# Shaping a nanobody against a Paenibacillus ankyrin repeat protein

The binder covers a largely helical surface of an ankyrin repeat domain-containing protein from Paenibacillus. Leucine, isoleucine, alanine and tyrosine form a hydrophobic patch there, alongside polar and charged residues and neighbouring loops.

Target sequence: MCWGWTALHQAVDLSIDGTLQTGGSPGEEPVDILEYLLDRGADVHITDSKGSSPIDVAMSYKSEKIVQFLQEYRPVQPD

Starting nanobody sequence: QVQLQESGGGLVQAGGSLRLSCAASGSIDPLLRVGWYRQAPGKQRELVAHSYFSDYTGYADSVKGRFTISRDNAKNTVYLQMNSLKPEDTAVYYCNAIYLINLLHMDEYWGQGTQVTVSS

Computed backbone of the complex, before any changes:
């Protein structure tokens, strides 16, 4: 856990880094953990101690798929 | 607190097979990801295989088609079936598991490693 990372920060890092380590290409990153967390109320805008959001982590990896997924995600949550 | 214990390593001739096991003990909350990593002398630790929450699996190119990751949730155990072993598969193999603690936190756990040695 780095710099006050939430579960969503960690999941972004795990998905992208895991893909790179298995010789995967951009666009092959799994989103299942991200979707699981987001469906349960994880906040895409929450920031770590340096002001970086989960989207910023994905941008630092240059993962277009994950950035777009996080930007376009629309939770279906009852109040 | 989760503890992971690997077993099943050993010495095997090239072309042989081994099955590694990783038994988890302690509290069992949603298991989000399991993985097998390996580290050969003088090399960085590398991801060998992983299995995600929704049955996504991924494998390093060097082992694809030869290794299979699986889980037995009733036994809280993760397996790595290694077939057609090569000397370059020689390494210490580590089990890794990631559990969700709450929406803000995940915990990552590692085993102590099990040696796999493949003789030519």
């Amino acid at each position: 856990m780095c710099w006050g990372w939430t579960a969503l920060h960690q999941a972004v890092d795990l998905s992208i880094d895991g893909t790179l380590q298995t010789g995967g290409s951009p666009g092959e990153e799994p989103v299942d953990i991200l979707e699981y967390l987001l469906d349960r109320g994880a906040d895409v805008h929450i920031t770590d101690s340096k002001g970086s959001s989960p989207i910023d982590v994905a941008m630092s990896y240059k993962s277009e798929k994950i950035v777009q997924f996080l930007q376009e995600y629309r939770p279906v949550q009852p109040d | 607190q989760v503890q992971l214990q690997e077993s099943g390593g050993g010495l095997v001739q090239a072309g042989g097979s081994l099955r590694l096991s990783c038994a988890a003990s302690g509290s069992i909350d949603p298991l989000l990801r399991v993985g097998w990593y390996r580290q050969a002398p003088g090399k960085q630790r590398e991801l060998v295989a992983h299995s995600y929450f929704s049955d996504y699996t991924g494998y390093a190119d060097s082992v694809k088609g030869r290794f299979t990751i699986s889980r037995d949730n009733a036994k809280n155990t993760v397996y790595l079936q290694m077939n057609s072993l090569k000397p370059e598969d020689t390494a210490v193999y580590y089990c890794n598991a990631i559990y969700l603690i709450n929406l803000l936190h995940m915990d990552e756990y590692w085993g102590q490693g099990t040696q796999v040695t493949v003789s030519s």

Every structure and outcome here is computed, and none is measured. Numbering is sequential along each chain rather than by an antibody scheme. Target residues are always marked as such, and all others belong to the binder. Each step is compared with the working design, the best so far, and replacements carry forward only where stated.

## Step 1: L32F, Y52R, S54F, Y59E

L32 rests on target I33 and Y36, Y52 hydrogen-bonds to the target L14 backbone, S54 bonds to target D32, and Y59 grazes target T22. What comes of replacing all four?

Prediction: The set is predicted to be neutral and is not kept. F32 reaches target A11, L14 and I33, R52 retains only target P30, and F54 has no steady contact. New hydrophobic packing may offset the lost hydrogen bonds.

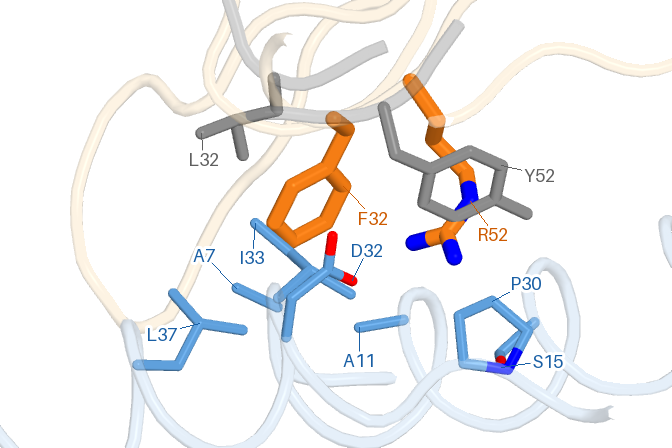
Y52R and L32F near target A11, P30 and I33, with old side chains gray, new ones orange and target residues blue. The close-ups each come from a single predicted structure, whose polar contacts are dashed; some don't hold up in repeat predictions, and the text doesn't count them.

## Step 2: F53I

In CDR2, F53 lies against target Y36 while its backbone bonds to target D32. How does a smaller, branched side chain fare?

Prediction: This variant is expected to be a stronger binder and becomes the working design. I53 keeps both contacts, and binder P30 now meets target Y36 while L100 leaves it. Isoleucine may simply fit this crowded spot better.

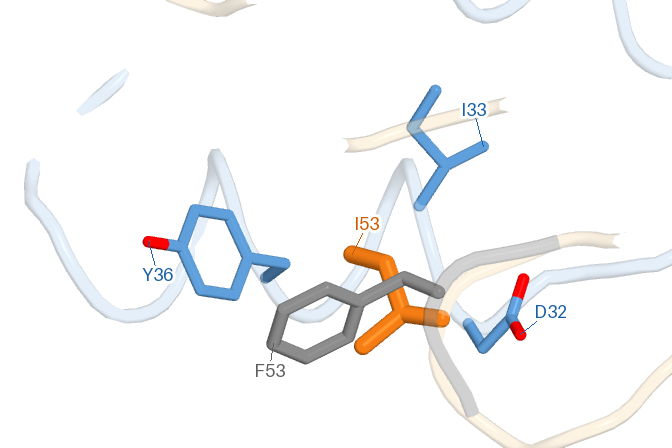
F53I beside target D32, I33 and Y36.

## Step 3: Y52F, L100P, L104I, M106Q

Y52 bonds to the target L14 backbone. In CDR3, L100 touches target L37, L104 meets target T6 and A7, and M106 covers target A7, Q10 and A11. What happens when both loops change?

Prediction: Binding is less likely, by the model, and no reliable complex emerges. Phenylalanine lacks the hydroxyl, proline restricts the backbone and glutamine adds polarity, any of which might contribute.

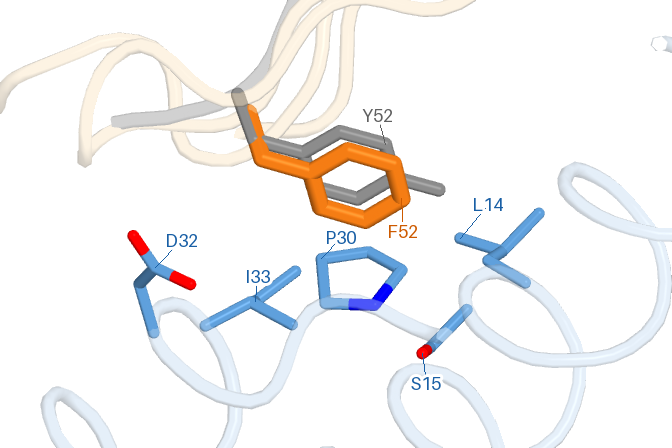
Y52F among target L14, P30 and I33.

## Step 4: S54G, L104F

S54 sits against target D32, bonding through its backbone. L104 touches target T6 and shares a backbone hydrogen bond with target A7. What if one shrinks and the other grows?

Prediction: The pair is predicted to be beneficial and is carried forward. F104 loses that bond but spans target T6 and I46, while G54 only brushes target D32. The ring's longer reach may help, as may glycine's flexibility.

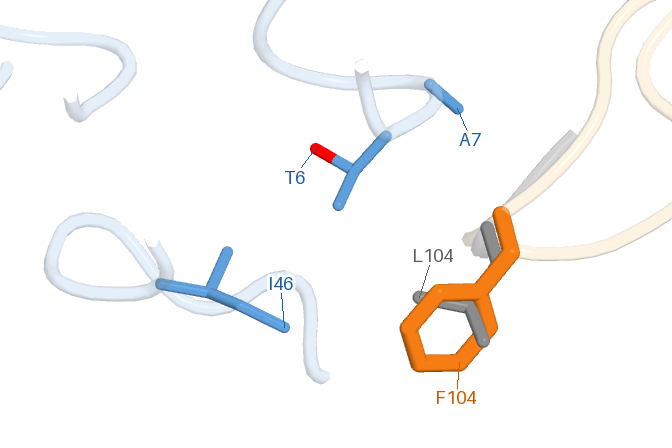
L104F with target T6, A7 and I46.

## Step 5: Y56I, L100I

Y56 lies on target P30, and L100 on target L37. Does isoleucine suit these sites?

Prediction: A weaker binder is expected. I56 adds target D32 and I100 adds target Y36, but L32 loses target Y36 and I53 loses target I33. Branching close to the backbone may disturb the neighbours' fit.

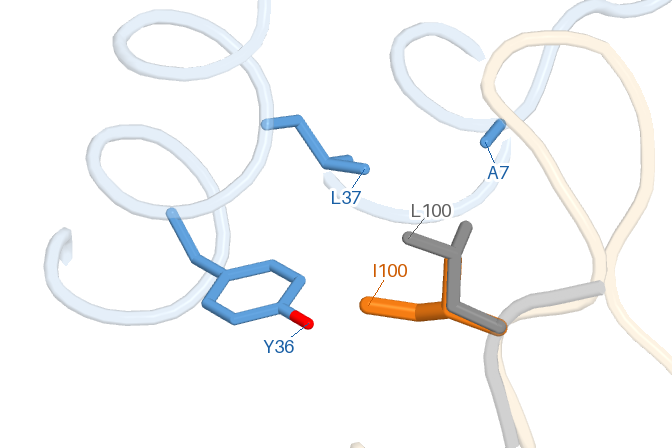
L100I near target A7, Y36 and L37.

## Step 6: G58N, Y59S

G58 and Y59 of CDR2 both skim target T22. What do two small polar residues do here?

Prediction: The variant is more likely to bind, by the model, and becomes the working design. N58 contacts and hydrogen-bonds to target T22, while H50 loses its packing there. Y56 and K64 gain bonds to the backbones of target E28 and T22, respectively. Better pairing along this polar edge is a plausible reason.

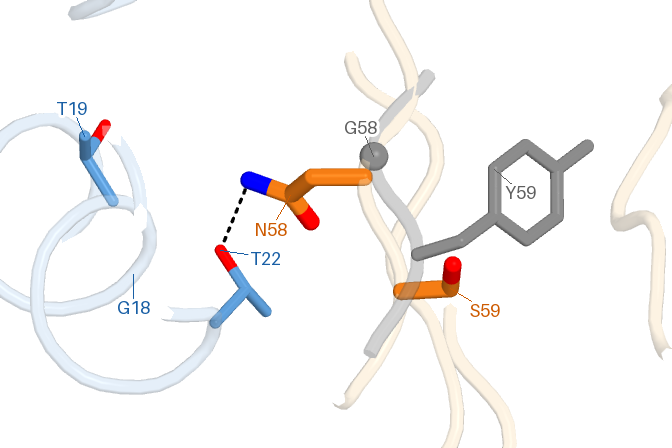
G58N and Y59S beside target G18, T19 and T22.

## Step 7: P30K, Y52R, Y56D, F104G

Binder P30 touches target Y36, both tyrosines lie on target P30, and F104 covers target T6 and I46. How do three charges and a glycine compare?

Prediction: They are predicted to be strongly deleterious. The binder cannot be placed with confidence, perhaps because ring contacts are removed from all three CDRs at once.

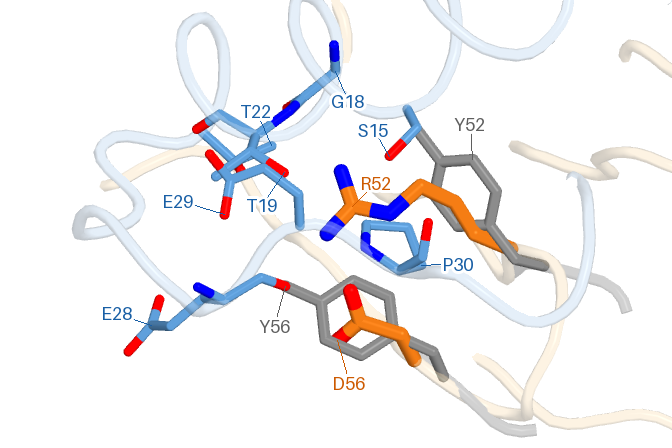
Y52R and Y56D near target S15, E28 and P30, with the variant laid onto the earlier design's pose.

## Step 8: L31N

L31 in CDR1 makes no lasting contact with the target. Does a polar side chain matter here?

Prediction: A much weaker binder is expected, with no dependable binding arrangement. The contacts do not explain this.

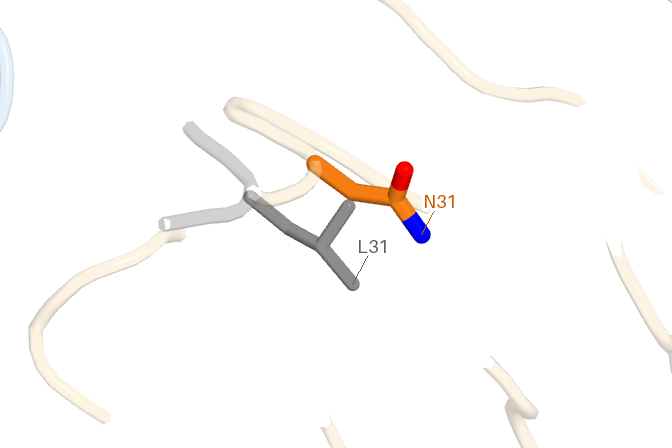
L31N, with no target residue close enough to be drawn.

## Step 9: R33L, Y56F, I98Y, F104W

R33 grazes target L14 and I98 rests on it. Y56 bonds to the target E28 backbone, and F104 covers target T6 and I46. What do leucine and a different set of rings bring?

Prediction: By the model, binding is far less likely. L33 and Y98 both contact target L14, but F56 loses the hydrogen bond and W104 makes only glancing contacts. The missing hydroxyl or an oversized tryptophan could be responsible.

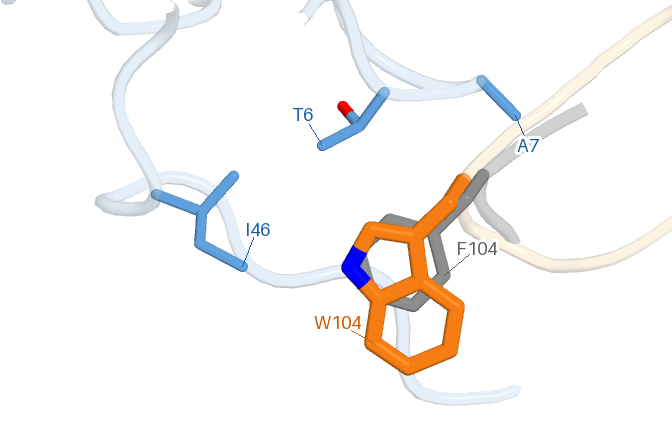
F104W by target T6, A7 and I46.

## Step 10: L32F, G54D

L32 sits on target I33 and Y36, and G54 brushes target D32. What follows from adding a ring and a carboxylate?

Prediction: The pair is predicted to be highly deleterious, leaving the complex uncertain. Repulsion between D54 and target D32 is plausible, especially as L32F was tolerated within step 1, but neither replacement is isolated.

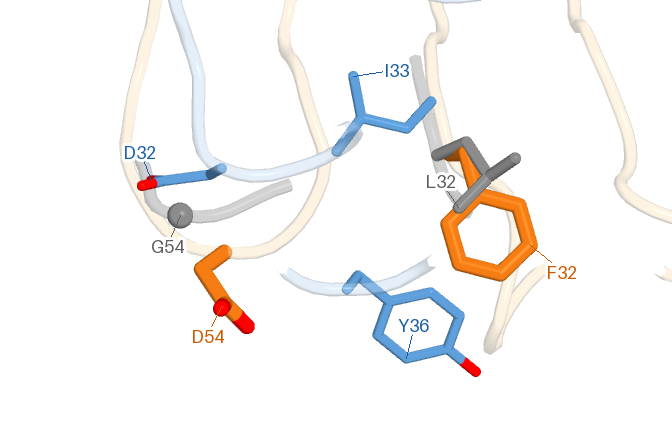
L32F and G54D near target D32, I33 and Y36.

## Step 11: H105L

H105 in CDR3 lightly touches target A7. What does a hydrophobic residue make of this position?

Prediction: Binding is about equally likely, by the model, so H105 stays. L105 only skims target A7 and Q10, suggesting a peripheral position.

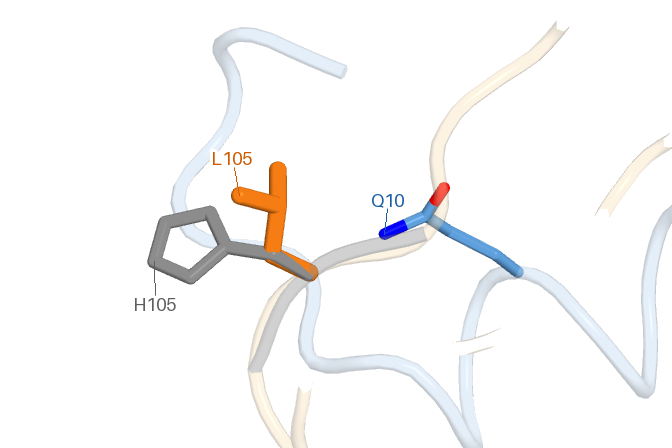
H105L next to target Q10.

## Step 12: Y52N, G54Y

Y52 bonds to the target L14 backbone and lies against target P30 and I33, while G54 grazes target D32. Can the tyrosine move along the loop?

Prediction: This is expected to be a far weaker binder. N52 bonds to target D32 instead, Y54 hardly reaches the target, and Y56 loses target E28 and P30. The new ring apparently cannot do the old one's work.

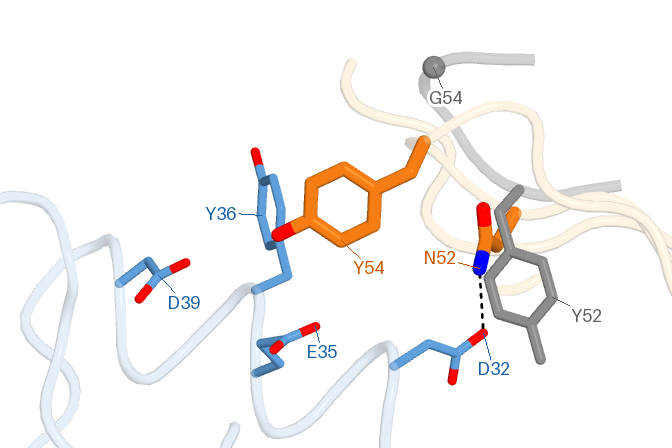
Y52N and G54Y near target D32 and Y36, with the old binder laid onto the new pose.

## Step 13: D29M, L31N, V34A, H105L

D29, L31 and V34 in CDR1 have no steady target contact, and H105 brushes target A7. What do these replacements do together?

Prediction: The combination is predicted to be beneficial, and all four enter the working design. None gains a contact, yet the backbones of G54, D55 and Y56 now bond to target D32, suggesting an indirect change in loop shape. Alone, L31N was predicted to be very deleterious and H105L neutral, so context appears to matter.

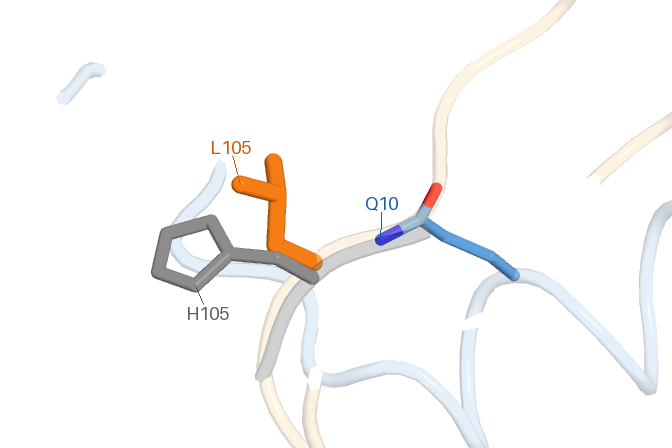
H105L alongside target Q10.

## Step 14: G54L, L105E

The G54 backbone bonds to target D32, and L105 grazes target A7. How do added bulk and a negative charge fare?

Prediction: The variant is less likely to bind, by the model. L54 keeps its bond and leans on target D32, but D55 loses its own, and E105 merely skims target Q10. Leucine may shift the turn around the target's aspartate.

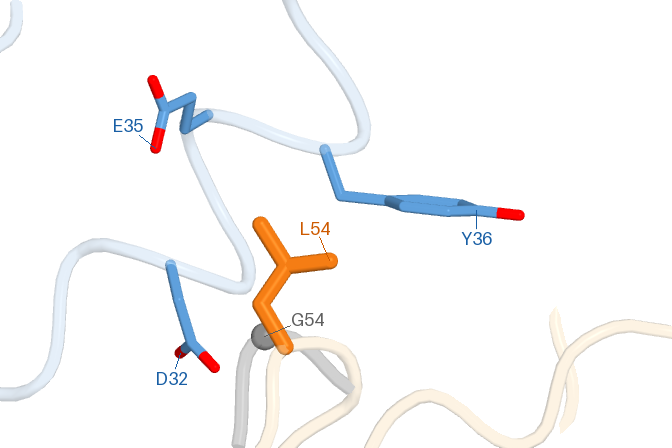
G54L with target D32, E35 and Y36.

## Step 15: G54L, L103F

G54 bonds to target D32. L103 lies on target G41 and A42 and pairs with the target A7 backbone. What if both grow?

Prediction: A much weaker binder is expected. F103 adds target L37 and R40, but Y52 loses its bond to target L14, and D55 and Y56 lose theirs to target D32. Extra CDR3 packing seems not to repay the disruption in CDR2.

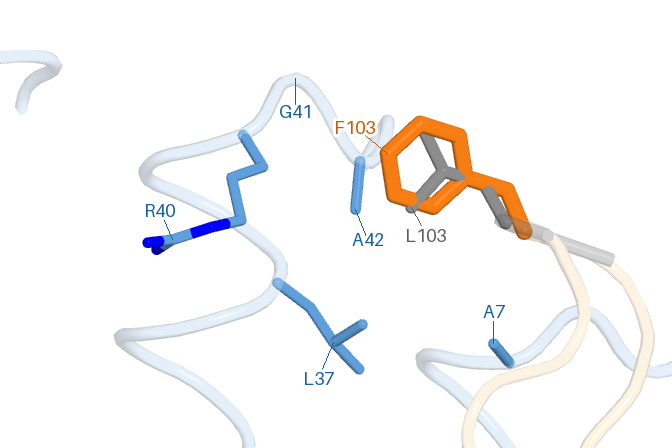
L103F among target A7, L37, R40, G41 and A42.

## Step 16: Y56T, S59Y

Y56 rests on target P30 and bonds to target E28 and D32, while S59 brushes target T22. What comes of a shorter hydroxyl side chain at 56 and tyrosine's return at 59?

Prediction: These replacements are predicted to be deleterious. T56 adds a side-chain bond to target D32 but gives up target E28, and Y52 and D55 lose their hydrogen bonds. The new bond may come at the expense of the wider network.

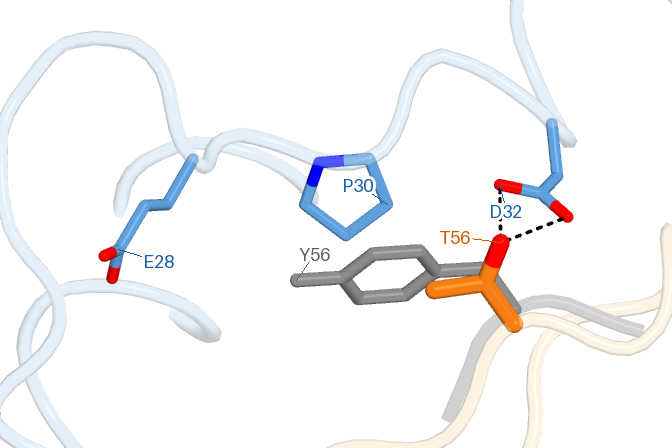
Y56T near target E28, P30 and D32.

## Step 17: L32M, I53H

L32 and I53 both touch target Y36, and L32 also meets target I33. Do methionine and histidine suit this helix?

Prediction: Binding becomes far less likely, by the model, with no trustworthy placement. Polar histidine may match the hydrophobic patch poorly, though flexible methionine could also contribute.

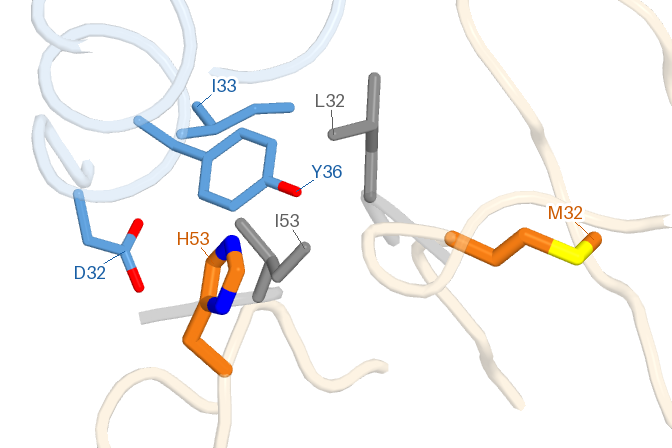
I53H and L32M by target D32, I33 and Y36, with the variant superimposed on the earlier design's pose.

## Step 18: R33E, Y52I, Y56R, S59E

R33 skims target L14 and G18, and S59 skims target T22. Y52 and Y56 lie on target P30 and bond to the target's backbone. What happens with new charges and neither ring?

Prediction: The set is predicted to be severely deleterious, and the binder's position is unresolved. Losing both tyrosines is a possible cause that cannot be separated from the charge changes.

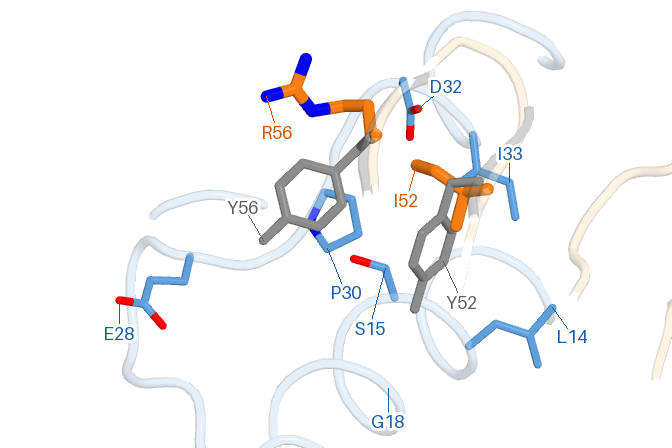
Y56R and Y52I near target L14, E28 and P30, with the variant laid onto the earlier design's pose.

## Step 19: Y52L, I98V, L100T, F104Y

Y52 and I98 engage target L14, L100 touches target L37, and F104 covers target T6 and I46. How do three smaller side chains and a hydroxyl at 104 compare?

Prediction: This variant is expected to be a far weaker binder. No convincing complex forms, possibly because the shorter side chains leave the hydrophobic patch poorly covered.

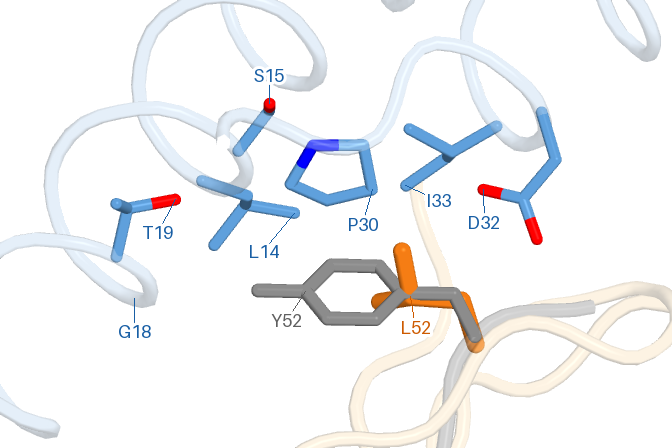
Y52L among target L14, P30 and I33, with the variant superimposed on the earlier design's pose.

## The final design

The working design from step 13 is the best overall and is expected to be a much stronger binder than the start. It carries D29M, L31N, V34A, F53I, S54G, G58N, Y59S, L104F and H105L.

Final sequence: QVQLQESGGGLVQAGGSLRLSCAASGSIMPNLRAGWYRQAPGKQRELVAHSYIGDYTNSADSVKGRFTISRDNAKNTVYLQMNSLKPEDTAVYYCNAIYLINLFLMDEYWGQGTQVTVSS

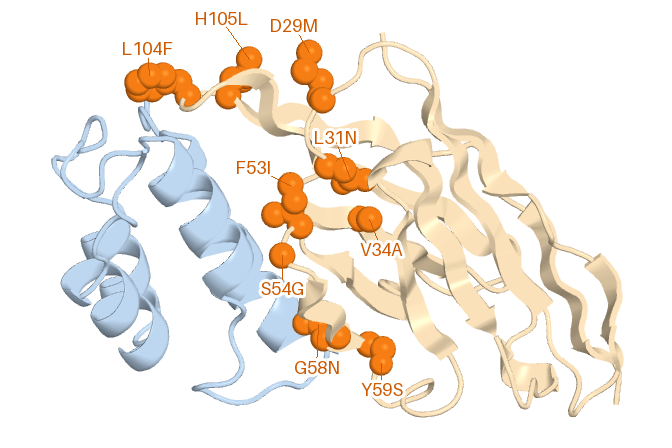
The whole final complex, with the target pale blue, the binder pale orange and side chains that differ from the start as orange spheres.

## What this target wants from a binder

The predictions favor moderately sized hydrophobic side chains over the helices: L32 and I53 around target Y36, I98 and M106 at target L14, and L100 at target L37. On the target's loops, they favor L103, which also bonds to the target A7 backbone, and F104, which reaches target T6 and I46. Among these, only the preference for I53 comes from an isolated replacement.

In CDR2, they favor Y52 and Y56, whose rings lie on target P30 while their hydroxyls reach the target's backbone. They also favor a turn containing G54 that presents its backbone to target D32, and small polar residues at 58 and 59 beside target T22.

The predictions generally argue against removing those tyrosines or putting bulk or negative charge at 54, although step 1 tolerated R52 and F54 in combination. Sets with extra bulk at 103 or tryptophan at 104 also fare poorly. Above all, they discourage adding one contact at the cost of the CDR2 hydrogen-bond network.